# Designing a minibinder against an Lcl C-terminal domain-containing protein

The target is an Lcl C-terminal domain-containing protein from Burkholderiales.

Target sequence: MTTNTIPAIGQTWAEQGGVYLGQRLIEGVPHHIIVAPGIEHDIESVEFANVDQAVANASEINGHSDWRAPEQEDLMLAYVIAPDLFVNKGLDSIYWSRSEHHGWPWAVDFEDGFVYGFNRDGEFRVRPFRSFIA

Starting binder: MEKKMTKEEVIAWIEETKEEAESNGLSEDITNKYLLALILEVYSTIDPEVARQVAKEMFGIDPDFQ

Co-folded model of the target and the binder:
């Protein structure tokens, strides 16, 4: 079985273990972007230095073990396409990316969708993402 | 060998992506936000001038990505 129908953007892609967010560029190459499909997959209270390790420590999710911490661009795509998959109200709505700019770690507040720089010892959520070349 | 998309490939990719979003029933507002996010990635990872040209051709804007 070599044919696989790509689901509509914003819909579950069961074979890929999460919700399909569409394509974006990673290092200049189009990739399909998948997000773990709900709040039950959030890793809570993570400091920036630990975001990669926190996802690496997570067990296999939905048949896949190549989940990674999101880049800032992954979170922005998720906010545009599927904000309701995230905690998006109140003080507990901030998600770390693995991205930083000029020494400032970046996170996205899903209540407003903006990117913010935080102190490295801030404790925020991490949602696992997957990507693969389109 | 690392391969970056050419200007023509970027345009084709953005146009195919727009058609996919529209056929999936995404609203015009969401589709535009999605395509602009992609154009920003072209700016930062491929070529700022390609990104400006695509933004101008597709949205009729002359963006300052500053």
């Amino acid at each position: 079985m070599t044919t696989n129908t790509i689901p509509a953007i914003g819909q579950t892609w069961a074979e890929q273990g999460g919700v399909y967010l569409g394509q974006r560029l990673i290092e200049g190459v189009p990739h399909h972007i998948i997000v773990a499909p709900g709040i039950e997959h959030d890793i809570e209270s993570v400091e920036f230095a630990n975001v990669d390790q926190a996802v690496a420590n997570a067990s296999e999710i939905n048949g896949h073990s190549d989940w990674r911490a999101p880049e800032q661009e992954d979170l922005m795509l998720a906010y545009v396409i599927a904000p309701d998959l995230f905690v998006n109200k109140g003080l507990d709505s901030i998600y770390w990316s693995r991205s930083e700019h000029h020494g400032w770690p970046w996170a996205v507040d899903f209540e407003d969708g903006f990117v913010y720089g935080f102190n490295r010892d801030g404790e925020f959520r991490v949602r696992p993402f997957r990507s693969f070349i389109a | 060998m690392e391969k970056k998309m050419t200007k023509e490939e970027v345009i084709a990719w953005i146009e195919e992506t727009k058609e996919e979003a529209e056929s999936n029933g995404l609203s015009e507002d969401i589709t535009n936000k999605y395509l602009l996010a992609l154009i920003l990635e072209v700016y930062s990872t491929i070529d700022p001038e390609v990104a400006r040209q695509v933004a101008k051709e597709m949205f009729g804007i002359d963006p300052d990505f500053q």

All structures and changes in binding described here are computed, not measured.

## 1. L38->I and E41->Y

Both swaps lie in the binder's second helix. L38 rests against target R24, while E41 forms a salt bridge with that arginine, hydrogen-bonds to the backbone of target L25 and touches target E73.

The mutant ranks worse and is set aside. It cannot be placed reliably on the target, so loss of the glutamate's polar interactions is only a possible cause.

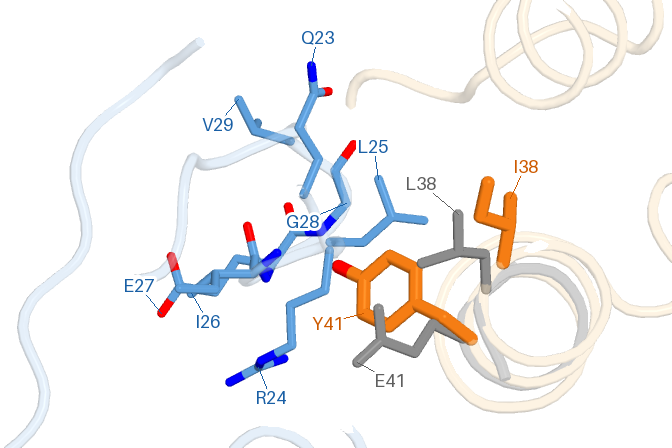
E41->Y and L38->I overlaid on the earlier pose near target R24 and L25, with old side chains gray, new ones orange and target residues blue. The close-ups each come from a single predicted structure, whose polar contacts are dashed; some don't hold up in repeat predictions, and the text doesn't count them.

## 2. W13->F and N24->D

In the binder's first helix, W13 hydrogen-bonds to target Q23 and lies against target R24, L25 and P30. Binder N24 touches target A8.

The pair is predicted to boost binding and enters the working design. F13 covers the same patch without the hydrogen bond, suggesting that an aromatic ring suffices. D24 adds a hydrogen bond to the backbone of target I9, and binder E20 gains one to target Y20. Either swap could be responsible.

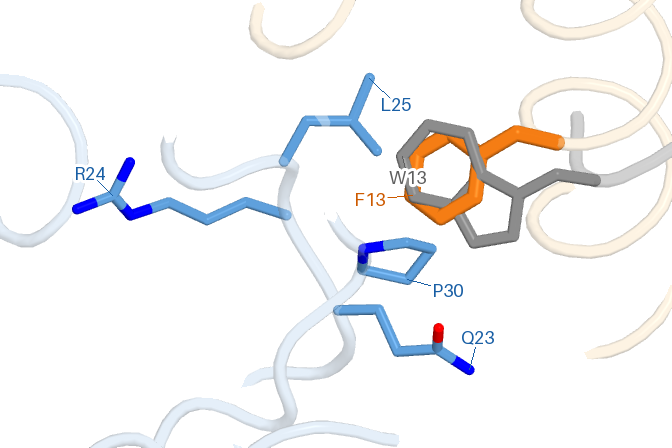
W13->F beside target Q23, R24, L25 and P30.

## 3. T45->Q

T45, in the binder's second helix, only grazes target E73.

The modelled interface improves greatly, and the swap is kept. Q45 lies against target L25 and hydrogen-bonds to the backbone of target L25, E27 and G28. Glutamine reaches farther than threonine, and its amide both donates and accepts hydrogen bonds, which probably suits the exposed main chain where this strand becomes a loop.

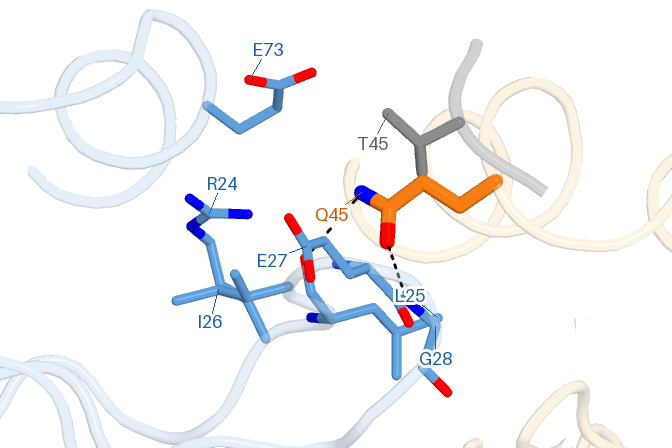
T45->Q beside the target segment from R24 to G28, and target E73.

## 4. E2->K and T17->Q

Neither E2, in the binder's N-terminal loop, nor T17, in its first helix, touches the target consistently.

This mutant is a far poorer predicted binder and is dropped. K2 stays free and Q17 meets target Q23, but binder Q45 loses its backbone hydrogen bonds to target L25 and E27. That loss may explain the decline, though how either swap causes it is unclear.

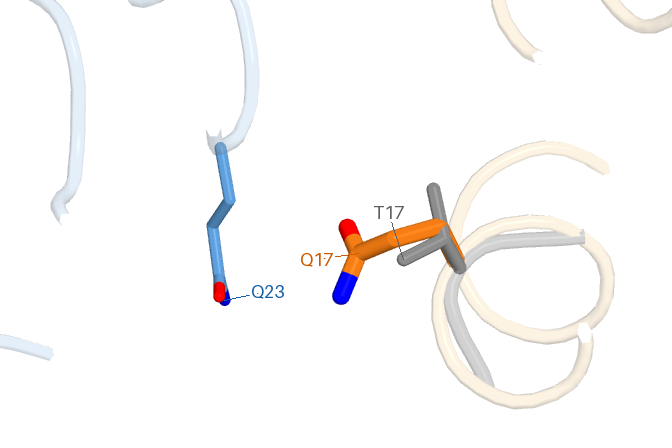
T17->Q beside target Q23.

## 5. T17->Q and I30->Q

The swap at binder T17, which has no lasting contact, now accompanies one at I30, a second-helix residue that brushes target V80 and I81.

The combination is predicted to be beneficial, and both glutamines are carried forward. Q17 again meets target Q23, while Q30 lies against target V80 and hydrogen-bonds to its backbone. Binder L26 also reaches target I81. The added contacts plausibly help, but neither swap can be credited alone.

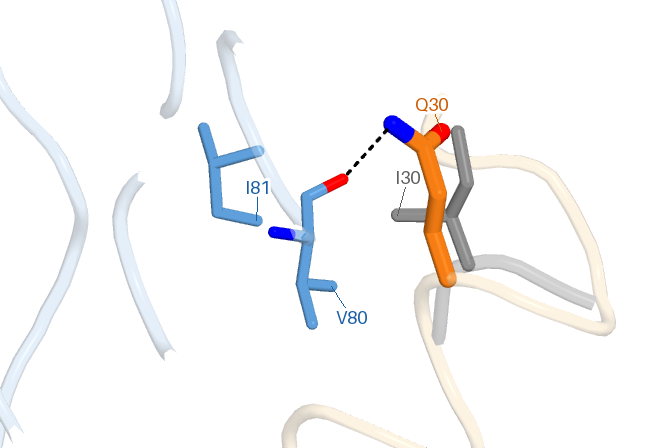
I30->Q beside target V80 and I81.

## 6. E2->K and E41->A

Binder E2 makes no persistent contact, whereas E41 pairs with target R24 and hydrogen-bonds to the backbone of target L25.

The modelled interface deteriorates sharply, so the working design stands. K2 touches target E27, and A41 touches only target E73. Alanine can form neither of the glutamate's polar interactions, a likely cause, although the lysine may contribute.

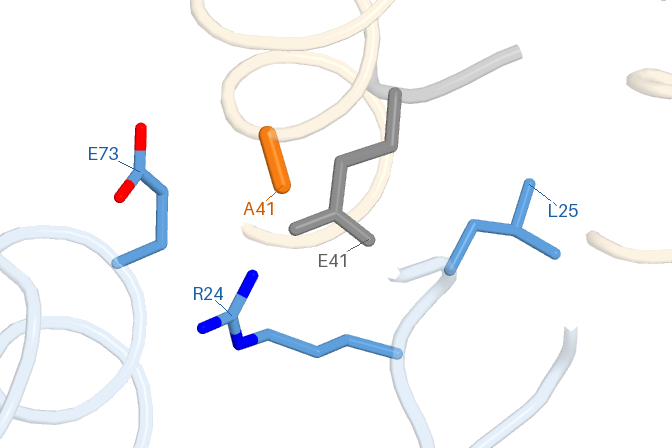
E41->A beside target R24, L25 and E73.

## 7. K33->R and L35->A

In the binder's second helix, K33 leans on target V80, while L35 has no regular partner on the target.

The mutant ranks far worse and is discarded. R33 still touches target V80 and A35 remains uninvolved, but binder M5, L26 and Q30 lose their packing against target P30, I81 and V80, respectively. Shortening the leucine may disturb the binder's own fold, though the arginine cannot be excluded.

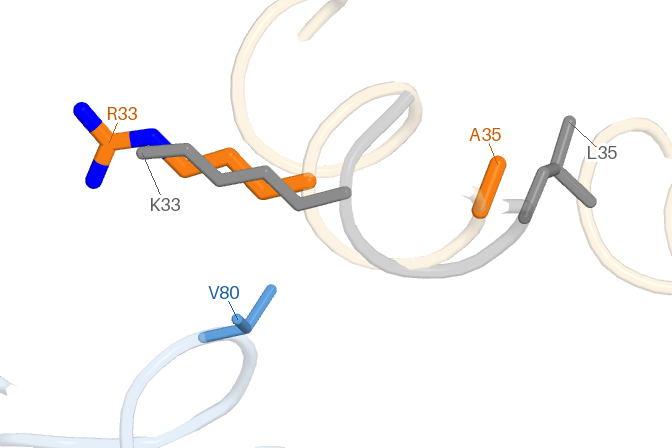
K33->R and L35->A, shown with target V80.

## 8. M1->R and M5->L

Both methionines belong to the binder's N-terminal loop. M1 has no stable contact, while M5 lies against target L25 and P30.

The swaps are predicted to diminish binding greatly and are not kept. No dependable bound arrangement emerges. Branched leucine may fit this nonpolar patch less well than flexible methionine, but this mutant cannot separate the two swaps.

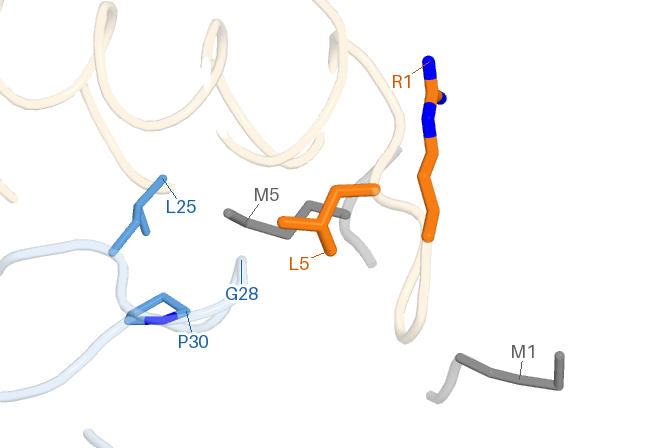
M5->L and M1->R overlaid on the earlier pose, with target L25, G28 and P30.

## 9. M1->R and K56->I

The swap at binder M1 returns alongside one at K56, in the third helix. Neither residue engages the target steadily.

The pair is predicted to be neutral, and the working design is unchanged. Neither new side chain finds a partner, although binder M5 slips off target L25. Since R1 is tolerated here, M5->L becomes the likelier cause of the preceding decline.

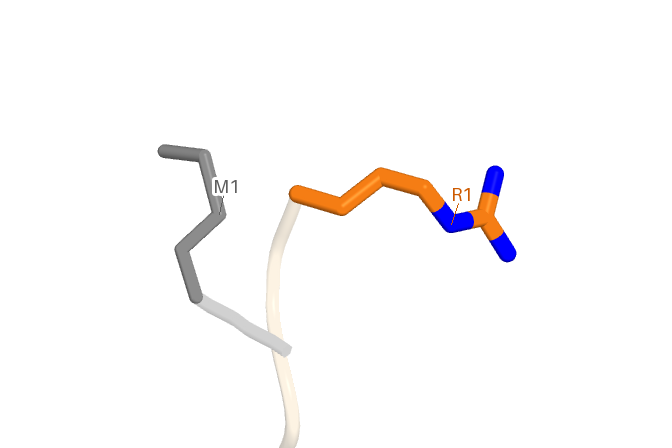
M1->R, with the old binder overlaid on the new pose and no target residue near enough to draw.

## 10. E41->I

This swap puts a branched hydrocarbon in place of binder E41, the partner of target R24 and of the target backbone at L25.

It is predicted to be strongly deleterious and is rejected. I41 touches target R24 and E73, but the salt bridge and hydrogen bond are gone. Simply lying against the arginine appears to be no substitute for polar pairing.

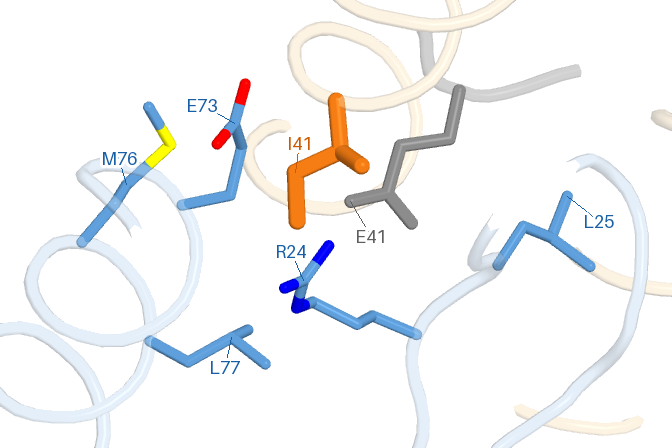
E41->I among target R24, L25, E73, M76 and L77.

## 11. F59->L

F59 sits in the binder's third helix, without sustained target contact.

The mutant ranks about the same, and phenylalanine stays. L59 is likewise outside the interface, which probably explains the tolerance despite small shifts in packing elsewhere.

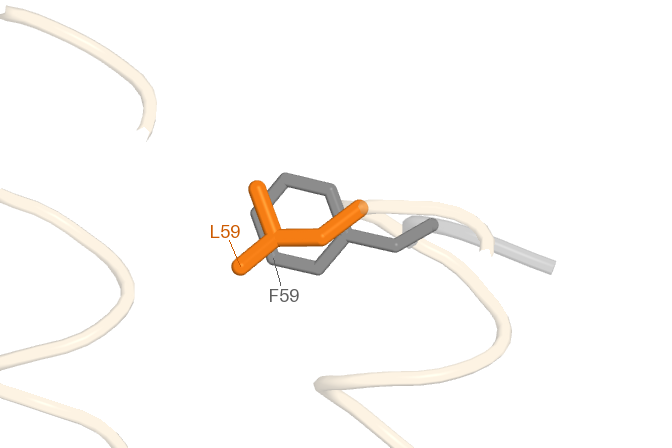
F59->L, with no target residue near enough to draw.

## 12. Q45->S

Binder Q45 hydrogen-bonds to the target backbone at L25, E27 and G28. Serine is also polar, but shorter.

Predicted binding falls steeply, so glutamine is retained. S45 makes no steady contact with the target. As with the original threonine, a hydroxyl close to the helix seems unable to span the gap.

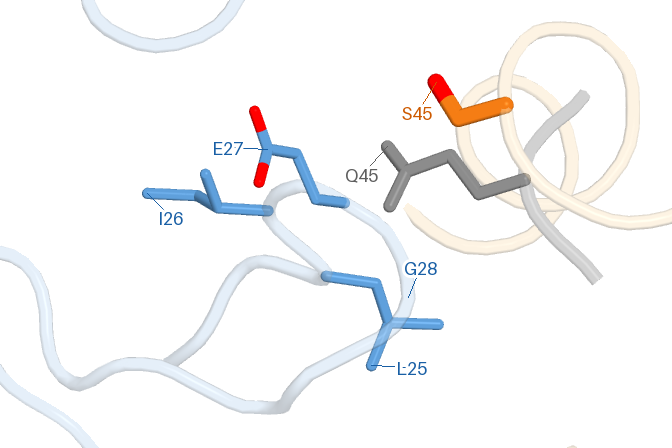
Q45->S beside target L25, I26, E27 and G28.

## 13. E2->K and M5->L

In the binder's N-terminal loop, E2 has no fixed partner and M5 covers target L25 and P30.

The result is a much poorer predicted binder, with no trustworthy placement on the target, and it is dropped. Each swap has appeared in other unfavorable pairs, so either or both may be responsible.

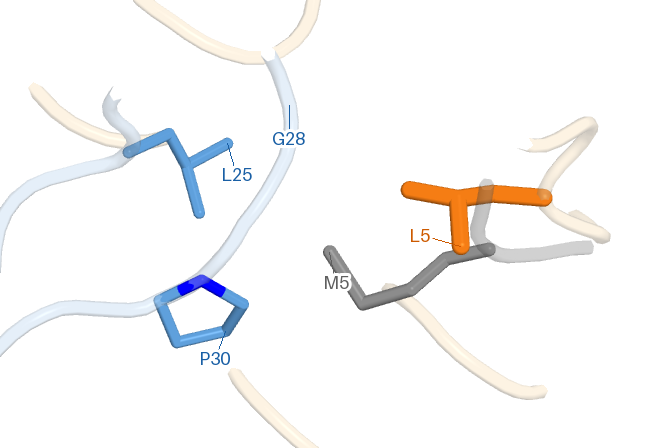
M5->L overlaid on the earlier pose beside target L25, G28 and P30.

## 14. M5->F and E41->R

Binder M5, which touches target L25 and P30, becomes aromatic. Binder E41, salt-bridged to target R24, reverses its charge.

The mutant ranks far worse, and neither swap is adopted. Its contacts cannot be modelled with confidence. Repulsion between the new arginine and target R24 is plausible, but losing the glutamate may be enough, and the phenylalanine's effect is unknown.

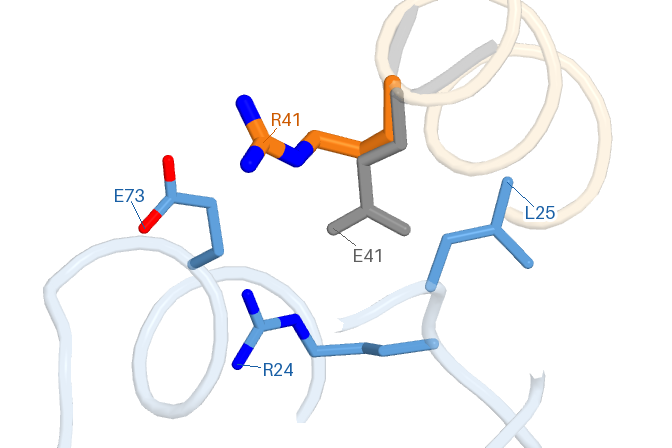
E41->R overlaid on the earlier pose beside target R24, L25 and E73.

## 15. E41->A

Alanine now replaces binder E41 with no accompanying swap, removing the carboxylate that engages target R24 and L25.

This alone is predicted to diminish binding severely, and the working design stands. A41 again touches only target E73, and packing against target P30, V80 and I81 loosens elsewhere. The decline in mutant 6 therefore need not involve E2->K.

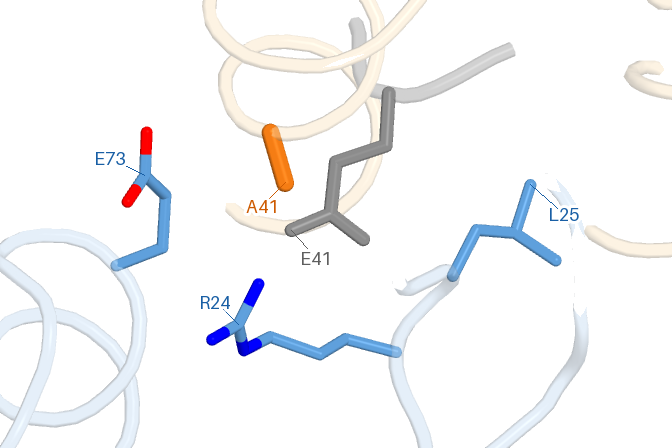
E41->A with target R24, L25 and E73.

## 16. E41->L

Leucine roughly matches the size of binder E41 but lacks the polar group that meets target R24 and the backbone of target L25.

The swap is predicted to be highly deleterious and is not kept. No reliable complex is obtained. Together with alanine and isoleucine, it suggests that this site depends on glutamate's charge and hydrogen bonding more than on bulk.

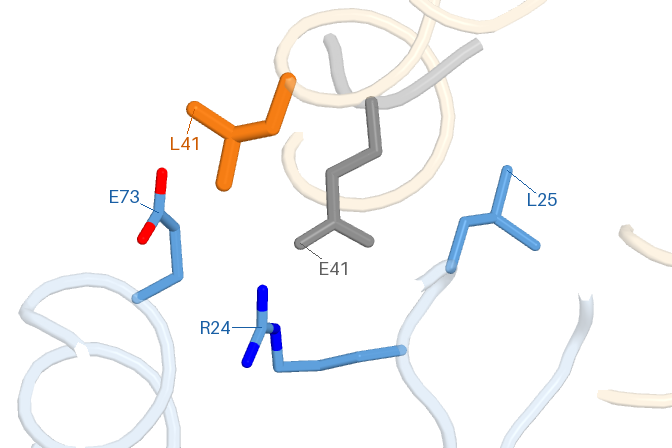
E41->L overlaid on the earlier pose near target R24, L25 and E73.

## The final design and what the target favors

The best design is mutant 5, which carries W13->F, T17->Q, N24->D, I30->Q and T45->Q. It ranks far better than the start, and its interface is predicted with confidence.

Final binder: MEKKMTKEEVIAFIEEQKEEAESDGLSEDQTNKYLLALILEVYSQIDPEVARQVAKEMFGIDPDFQ

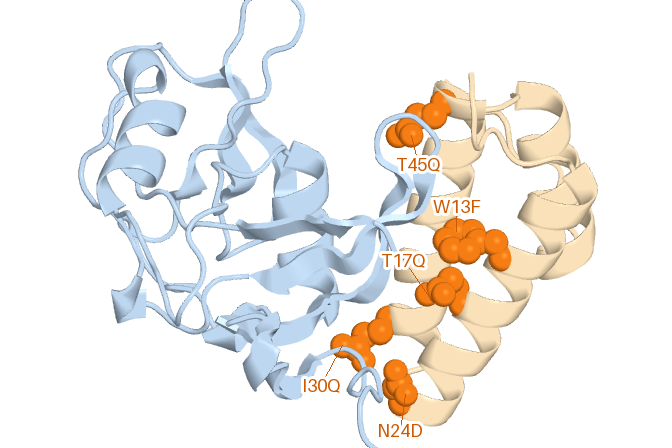
The final complex, with the target pale blue, the binder pale orange and side chains that differ from the start as orange spheres.

Above all, the predictions favor polar recognition of the target segment from R24 to G28 by the binder's second helix. Glutamate at binder position 41 pairs with target R24 and bonds to the backbone of target L25. Glutamine at binder position 45 reaches the main chain of target L25, E27 and G28. Single swaps support both choices.

Around these anchors, the models favor methionine at binder position 5 and an aromatic ring at 13, both over target L25 and P30. They also favor binder D24 and Q30, which bond to the target backbone at I9 and V80, and binder Q17 beside target Q23. These preferences rest on paired swaps and are less certain. Binder L26, K33, Y34 and L38 supply further packing, but none is tested alone.

The predictions argue against nonpolar or positive side chains at binder position 41 and short ones at 45. More tentatively, they disfavor M5->L, E2->K and the combination of K33->R with L35->A.